Client: The target is a cupin type-2 domain-containing protein from the Terrabacteria group: MVEKTTSEPTHAVSIAAAIAALPGPFQQRELARANDSVVRLARLEGEFPWHHHDEDELFLCWDGTVRIELADRAPVPLAAGEMFVVEKGIRHRPVADSPAHVLLIERPETTQYGS

The starting design is a 64-residue minibinder: SKEEEQLAKNLLMMLVNALRDLRKGKMTEEEFEEFKEGVKKLFKKTGLEFSEEEYQKLVKKHLQ

In silico complex, binder last:
């Protein structure tokens, strides 16, 4: 049984504050939900393992730089402020040569690796 | 240190969550082994030792 909240949001969610509160690398934290989507914050560092999901996953680079390595396709570099949708079933791995933070827009049931 | 212990736990939890996907049929055995090798590379890059014992403790705690 999922507990329902009865509170309405009264303040904006601060991405900067959420980043400061992350306990370490490879952690994710849910920031918001809208309709059937969830916004999650993740800190990336190094080469995340190759994987895929049964759902689309949008990456938005918030700070640092990330490249999305894709099976059988050229990598997609993301600078801060850029986004890319990894379609369901596509094997990929995000790579950050230095610490980077991304927002993930995805379905709630998409597996969170790390946390 | 506490920071190193937390990082190791974070990395192991990546593997615990992948195991959950394997058990639900969302990942094949081959894909799981590839993912596990990827996590071990992260341990090596960060200078931390992968501990099968600690991994199994987390599996027991978070999965049955």

What does the site look like?

Consultant: Binder helices 1 and 2 cover a nonpolar patch formed by the target's P25, F26, F48, P49 and Y113, with its polar Q27, R91 and T111 alongside. All structures and binding outcomes here are computed, and none has been measured.

Client: Should L7Y with K26L bind worse than the parent, meaning the best design so far?

Consultant: Yes, it is predicted to be worse. Binder L7 rests on target P25 and F26, while the binder's loop residue K26 only grazes the target. The variant has no reliable pose, so contacts cannot explain the loss.

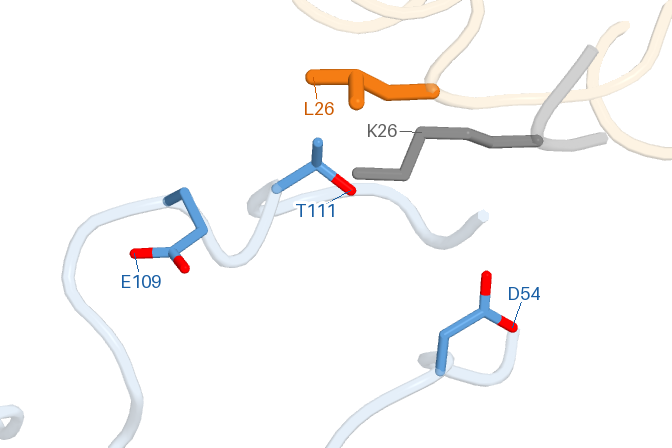
K26L near target D54, E109 and T111, with the old side chain gray, the new one orange and target residues blue. In every panel, a dashed line is a polar contact in that particular model; only those that persist from model to model count as bonds in the text.

Client: Is it correct that A18T with E34D outperforms the parent?

Consultant: No, it is predicted to underperform. In the parent, A18 touches target Y113 and E34 forms a salt bridge with target R91. Branched threonine might crowd the tyrosine, but the variant's placement is uncertain.

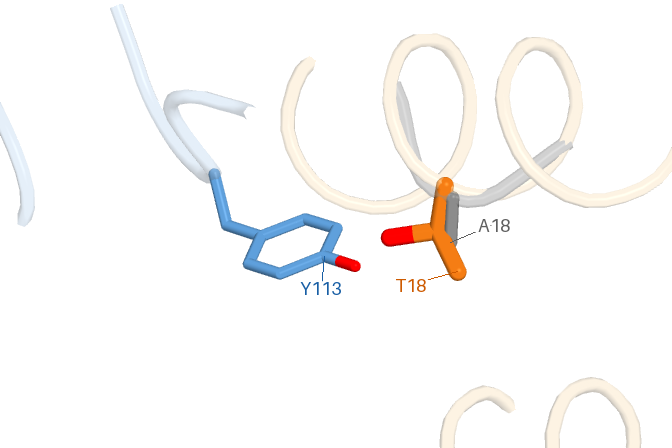
A18T overlaid on the parent's pose, beside target Y113.

Client: True or false: N10M with A18M makes a weaker binder.

Consultant: True, as modelled. Binder N10 hydrogen-bonds to target Q27 and the P25 backbone. Methionine cannot replace those bonds and adds bulk at position 18, though without a dependable pose either explanation is tentative.

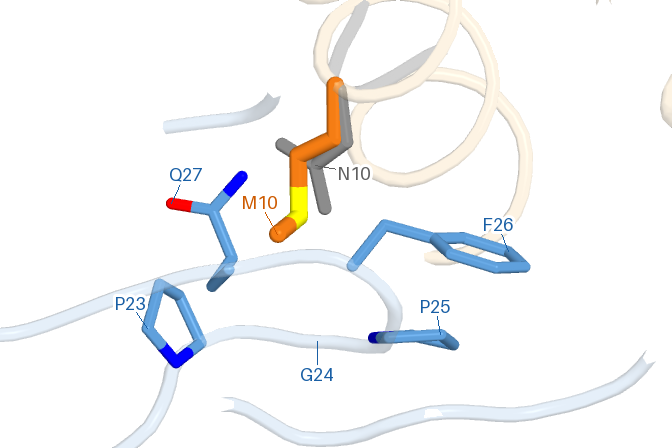
N10M overlaid on the parent's pose, near target P25, F26 and Q27.

Client: What's M14I with E31N likely to do to binding?

Consultant: The prediction is that it diminishes. Binder M14 nestles among target F26, F48, P49 and Y113, whereas binder E31 is peripheral. Stiff, branched isoleucine may fit that cluster poorly, but its position is unresolved.

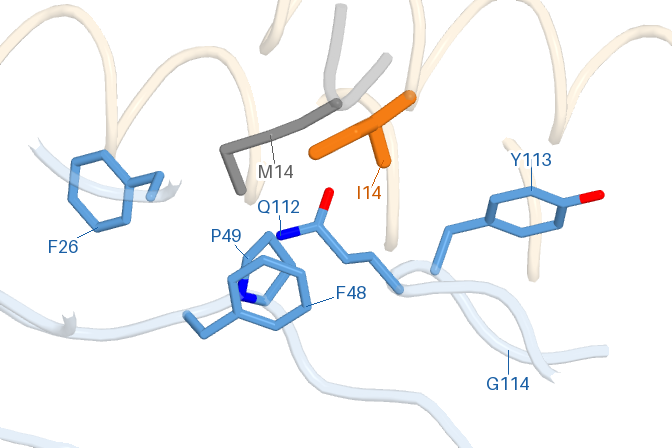
M14I among target F26, F48, P49 and Y113.

Client: Does E29K with T46F bind more tightly or more loosely?

Consultant: Far more tightly, by prediction, and it becomes the parent. On helix 2, T46 has no lasting contact, but F46 reaches target F26 and E45. Binder L42 and K45 also gain contact with target G46. Position 29 stays off the interface, so the added aromatic packing is the likelier cause, although the changes are not separated.

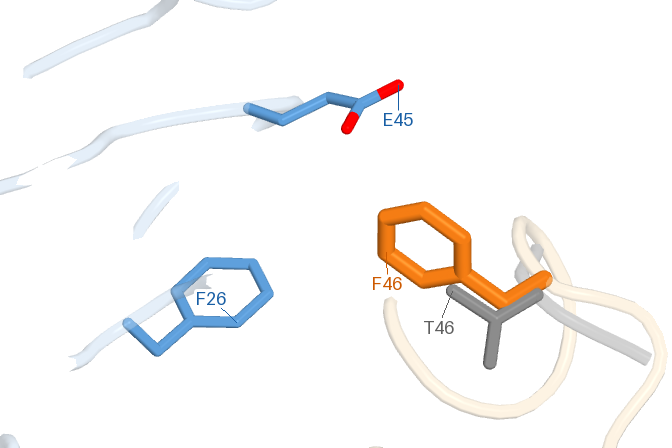
T46F beside target F26 and E45.

Client: How does E34D with F35I look for binding?

Consultant: Poor; predicted binding deteriorates sharply. Binder F35 spans target F48, P49, H51 and Y113, while isoleucine reaches only W50. Binder position 34 loses its salt bridge, and the pose shifts, pulling L7 off the target. The broad ring may be what seats helix 2.

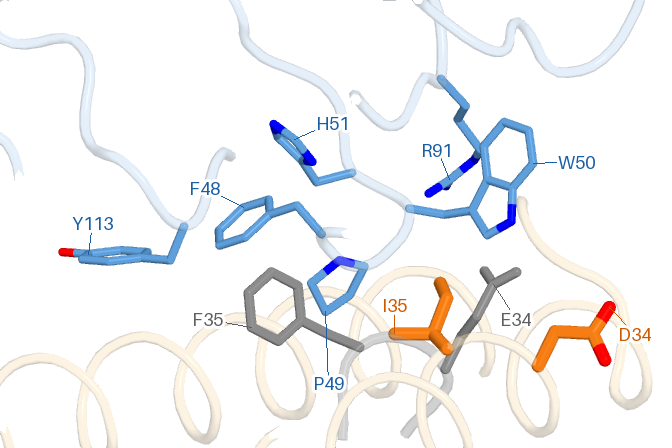
F35I and E34D near target P49, W50, H51, R91 and Y113.

Client: We are choosing what to keep, so should L7G with F35K bind worse?

Consultant: Yes, it is expected to be far worse, and no trustworthy pose emerges. Glycine removes the side chain lying on target P25 and F26, and lysine replaces a well-packed ring with a charge. Either could hurt.

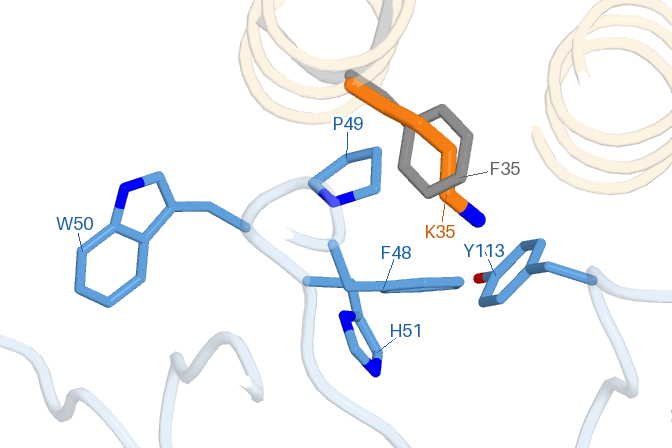
F35K overlaid on the parent's pose, near target F48, P49, H51 and Y113.

Client: Is it correct that E34M with L42Y outperforms the parent?

Consultant: No, it is predicted to underperform badly. Methionine cannot form a salt bridge with target R91, and tyrosine may be too large where binder L42 meets target F26 and G46. No reliable pose confirms either idea.

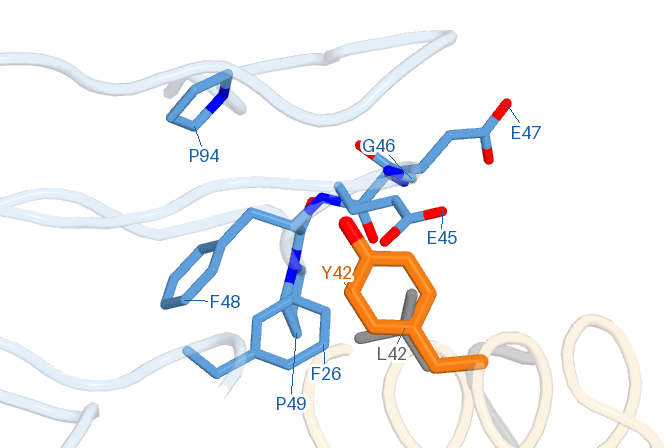
L42Y overlaid on the parent's pose, near target F26, G46 and F48.

Client: True or false: L7V with E34D weakens binding.

Consultant: False, predicted binding strengthens, and this is the new parent. Binder V7 keeps target P25 but releases F26, and binder D34 keeps target R91 but releases W50. Binder Q6 and F46 gain target P23 and P25 respectively, while binder N10 loses its bond to Q27. The shorter side chains may let the helices settle differently. E34D also appears in two losing rounds, so its partners may be responsible there.

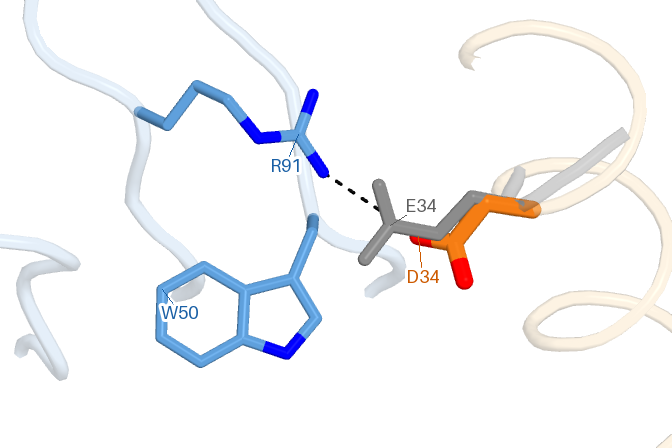
E34D beside target W50 and R91.

Client: What's N10W with A18M likely to do?

Consultant: Diminish binding, according to the model. Tryptophan spreads over target P23, G24, P25 and Q27 but gives up the hydrogen bond to P25. Binder M18 still touches target Y113, while binder M27 loses it. A larger side chain need not fit better.

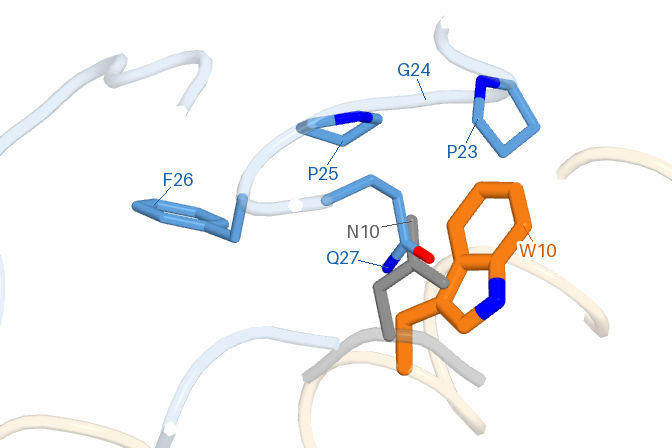
N10W near target P23, G24, P25 and Q27.

Client: Is K9Y with E54K tighter or looser than the parent?

Consultant: Neither; it is predicted to bind about as well, so the parent stays. These positions, on helices 1 and 3, make no sustained target contact before or after.

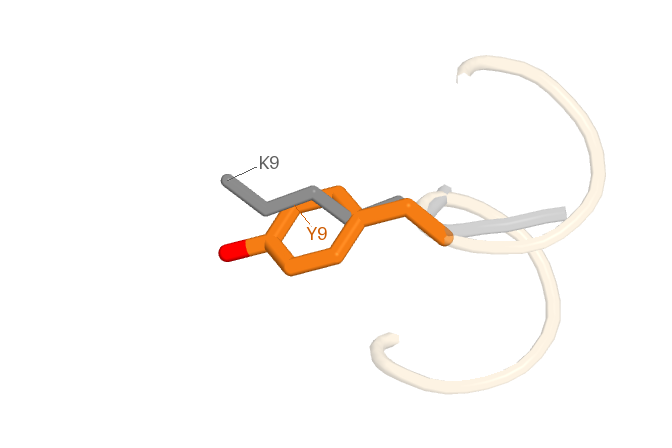
K9Y, with no target residue close enough to draw.

Client: How does N10T with L15N look?

Consultant: Promising: computed binding improves, and both changes carry forward. Binder T10 trades the bond to target P25 for one to Q27 and lies against F26 and G114. Threonine's hydroxyl and methyl plausibly suit this partly polar spot. Binder E31 also gains a salt bridge with target R91. Position 15 stays off the interface, though an indirect contribution is possible.

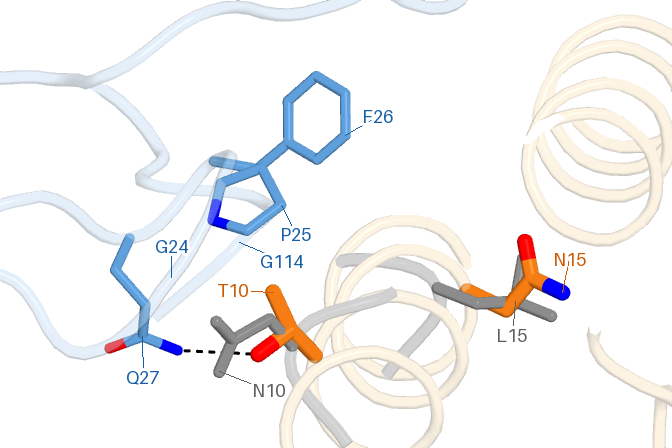
N10T and L15N, with target P25, F26, Q27 and G114.

Client: Should V7F with K26R bind worse than this parent?

Consultant: Yes, far worse in the prediction. Binder F7 meets target F26 instead of P25, and binder R26 loses the lysine's faint contacts. The pose shifts, separating binder T10 from its partners, which suggests the ring is too bulky at position 7.

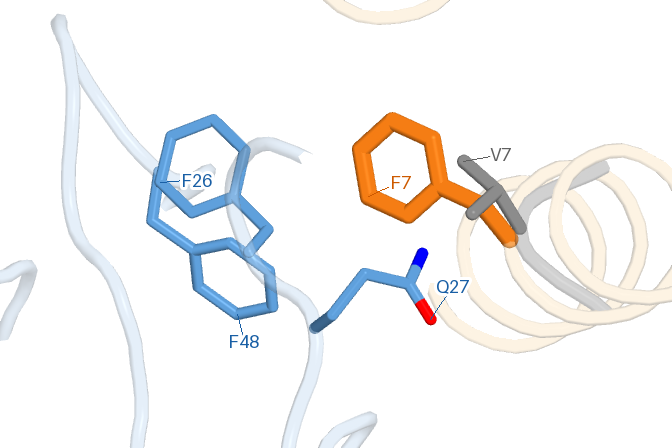
V7F near target F26, Q27 and F48, with the parent overlaid on the variant's pose.

Client: Is it correct that F35V with K45N outperforms the parent?

Consultant: No, it is predicted to fall far short. Like isoleucine earlier, valine reaches only target W50 in a shifted pose, leaving P49, H51 and Y113. Binder N45 also loses the lysine's contacts with target E45 and G46.

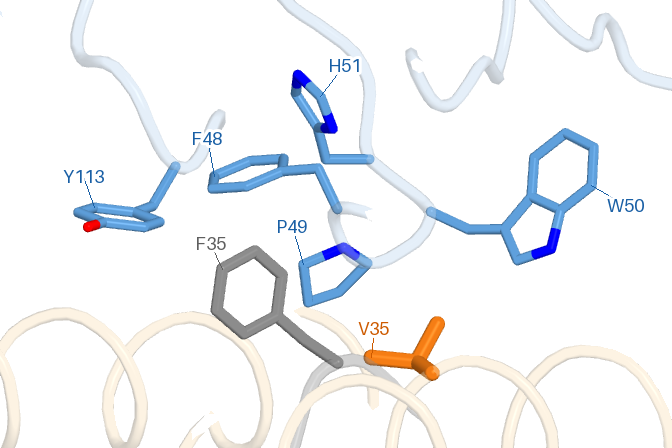
F35V near target P49, W50, H51 and Y113.

Client: True or false: N17G with F46H makes a weaker binder.

Consultant: True, much weaker as modelled. Glycine forfeits binder N17's hydrogen bonds to the backbone of target Q112 and Y113. The more polar histidine keeps target F26 but loses P25 and E45, so both helices give up contacts.

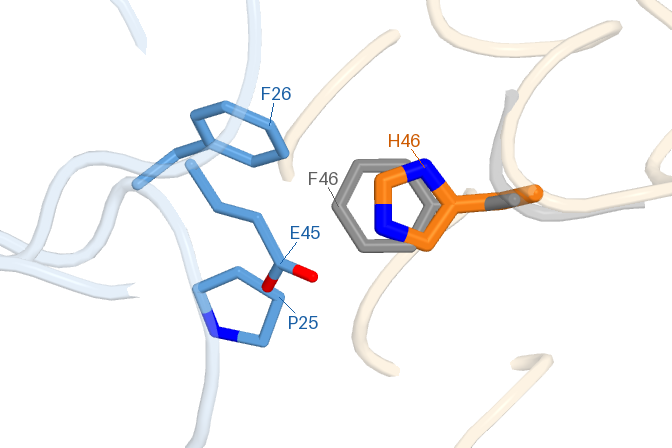
F46H beside target P25, F26 and E45.

Client: What's M13Y with D34W likely to do?

Consultant: Greatly diminish predicted binding. Binder Y13 leans on target S115, but W34 finds no stable partner, and both binder salt bridges to target R91 disappear. Losing that charge pairing is a plausible cause.

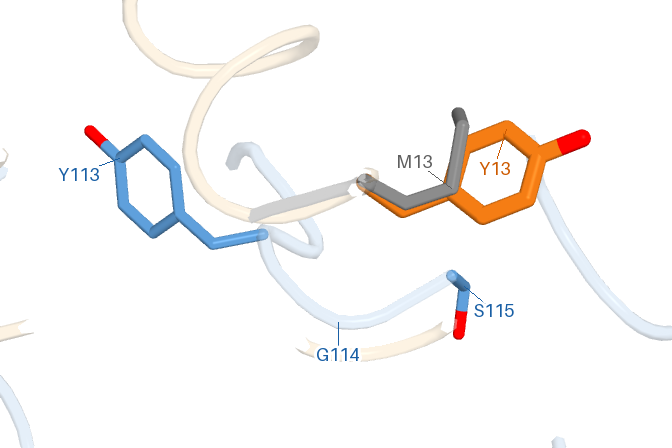
M13Y near target Y113, G114 and S115.

Client: Does N17D with F35R bind more tightly or more loosely?

Consultant: Far more loosely, by prediction. Binder D17 still touches target Y113 but loses both backbone bonds, perhaps because aspartate cannot donate hydrogen bonds. Binder R35 keeps target P49 and bonds to the Y113 backbone, yet lacks the ring's packing against H51 and Y113.

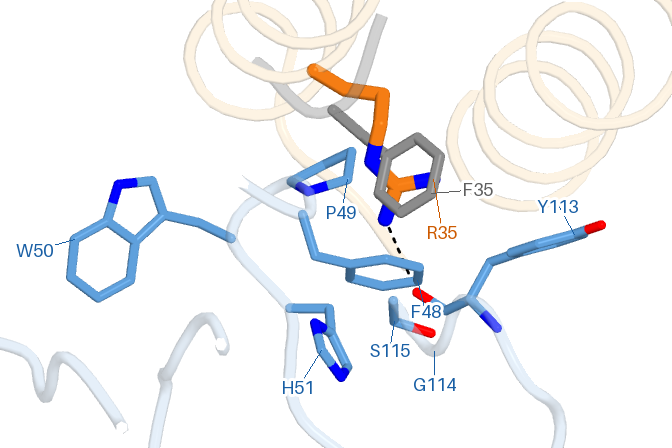
F35R near target P49, H51 and Y113.

Client: How does N17T with K26N look?

Consultant: Poor; modelled binding deteriorates. Binder T17 stays against target Y113 without the backbone bonds, possibly for lack of reach, and binder D21 loses its bond to target T111. Binder position 26 only brushes the target either way.

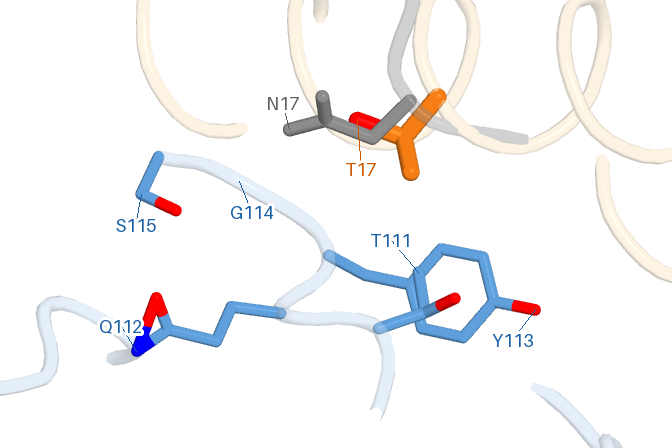
N17T near target T111, Q112 and Y113.

Client: Which design comes out best?

Consultant: The one carrying L7V, N10T, L15N, E29K, E34D and T46F, which is predicted to bind far better than the start: SKEEEQVAKTLLMMNVNALRDLRKGKMTKEEFEDFKEGVKKLFKKFGLEFSEEEYQKLVKKHLQ

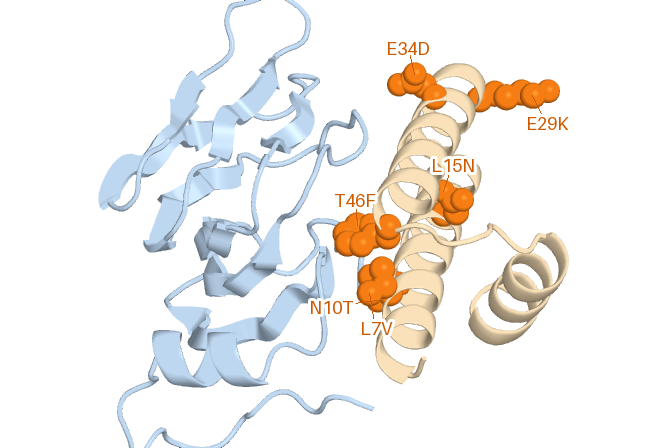
The final complex, with the target pale blue, the binder pale orange and side chains that differ from the start as orange spheres.

Client: What does this target want from a binder?

Consultant: The predictions favor nonpolar cover for target F26 and Y113. Binder L11, L42 and aromatic F46 surround the first, small A18 and aromatic F35 meet the second, and flexible M14 spans both. Around that core they favor modest side chains at binder positions 7 and 10, an amide at 17 for the target backbone, D21 for target T111 and Y113, and acids at 31 and 34 for target R91.

They disfavor replacing binder F35 or N17, rings or glycine at 7, extra bulk at 18 or 42, and losing the charge at 34. Every round pairs two changes, so each single-position preference remains an inference.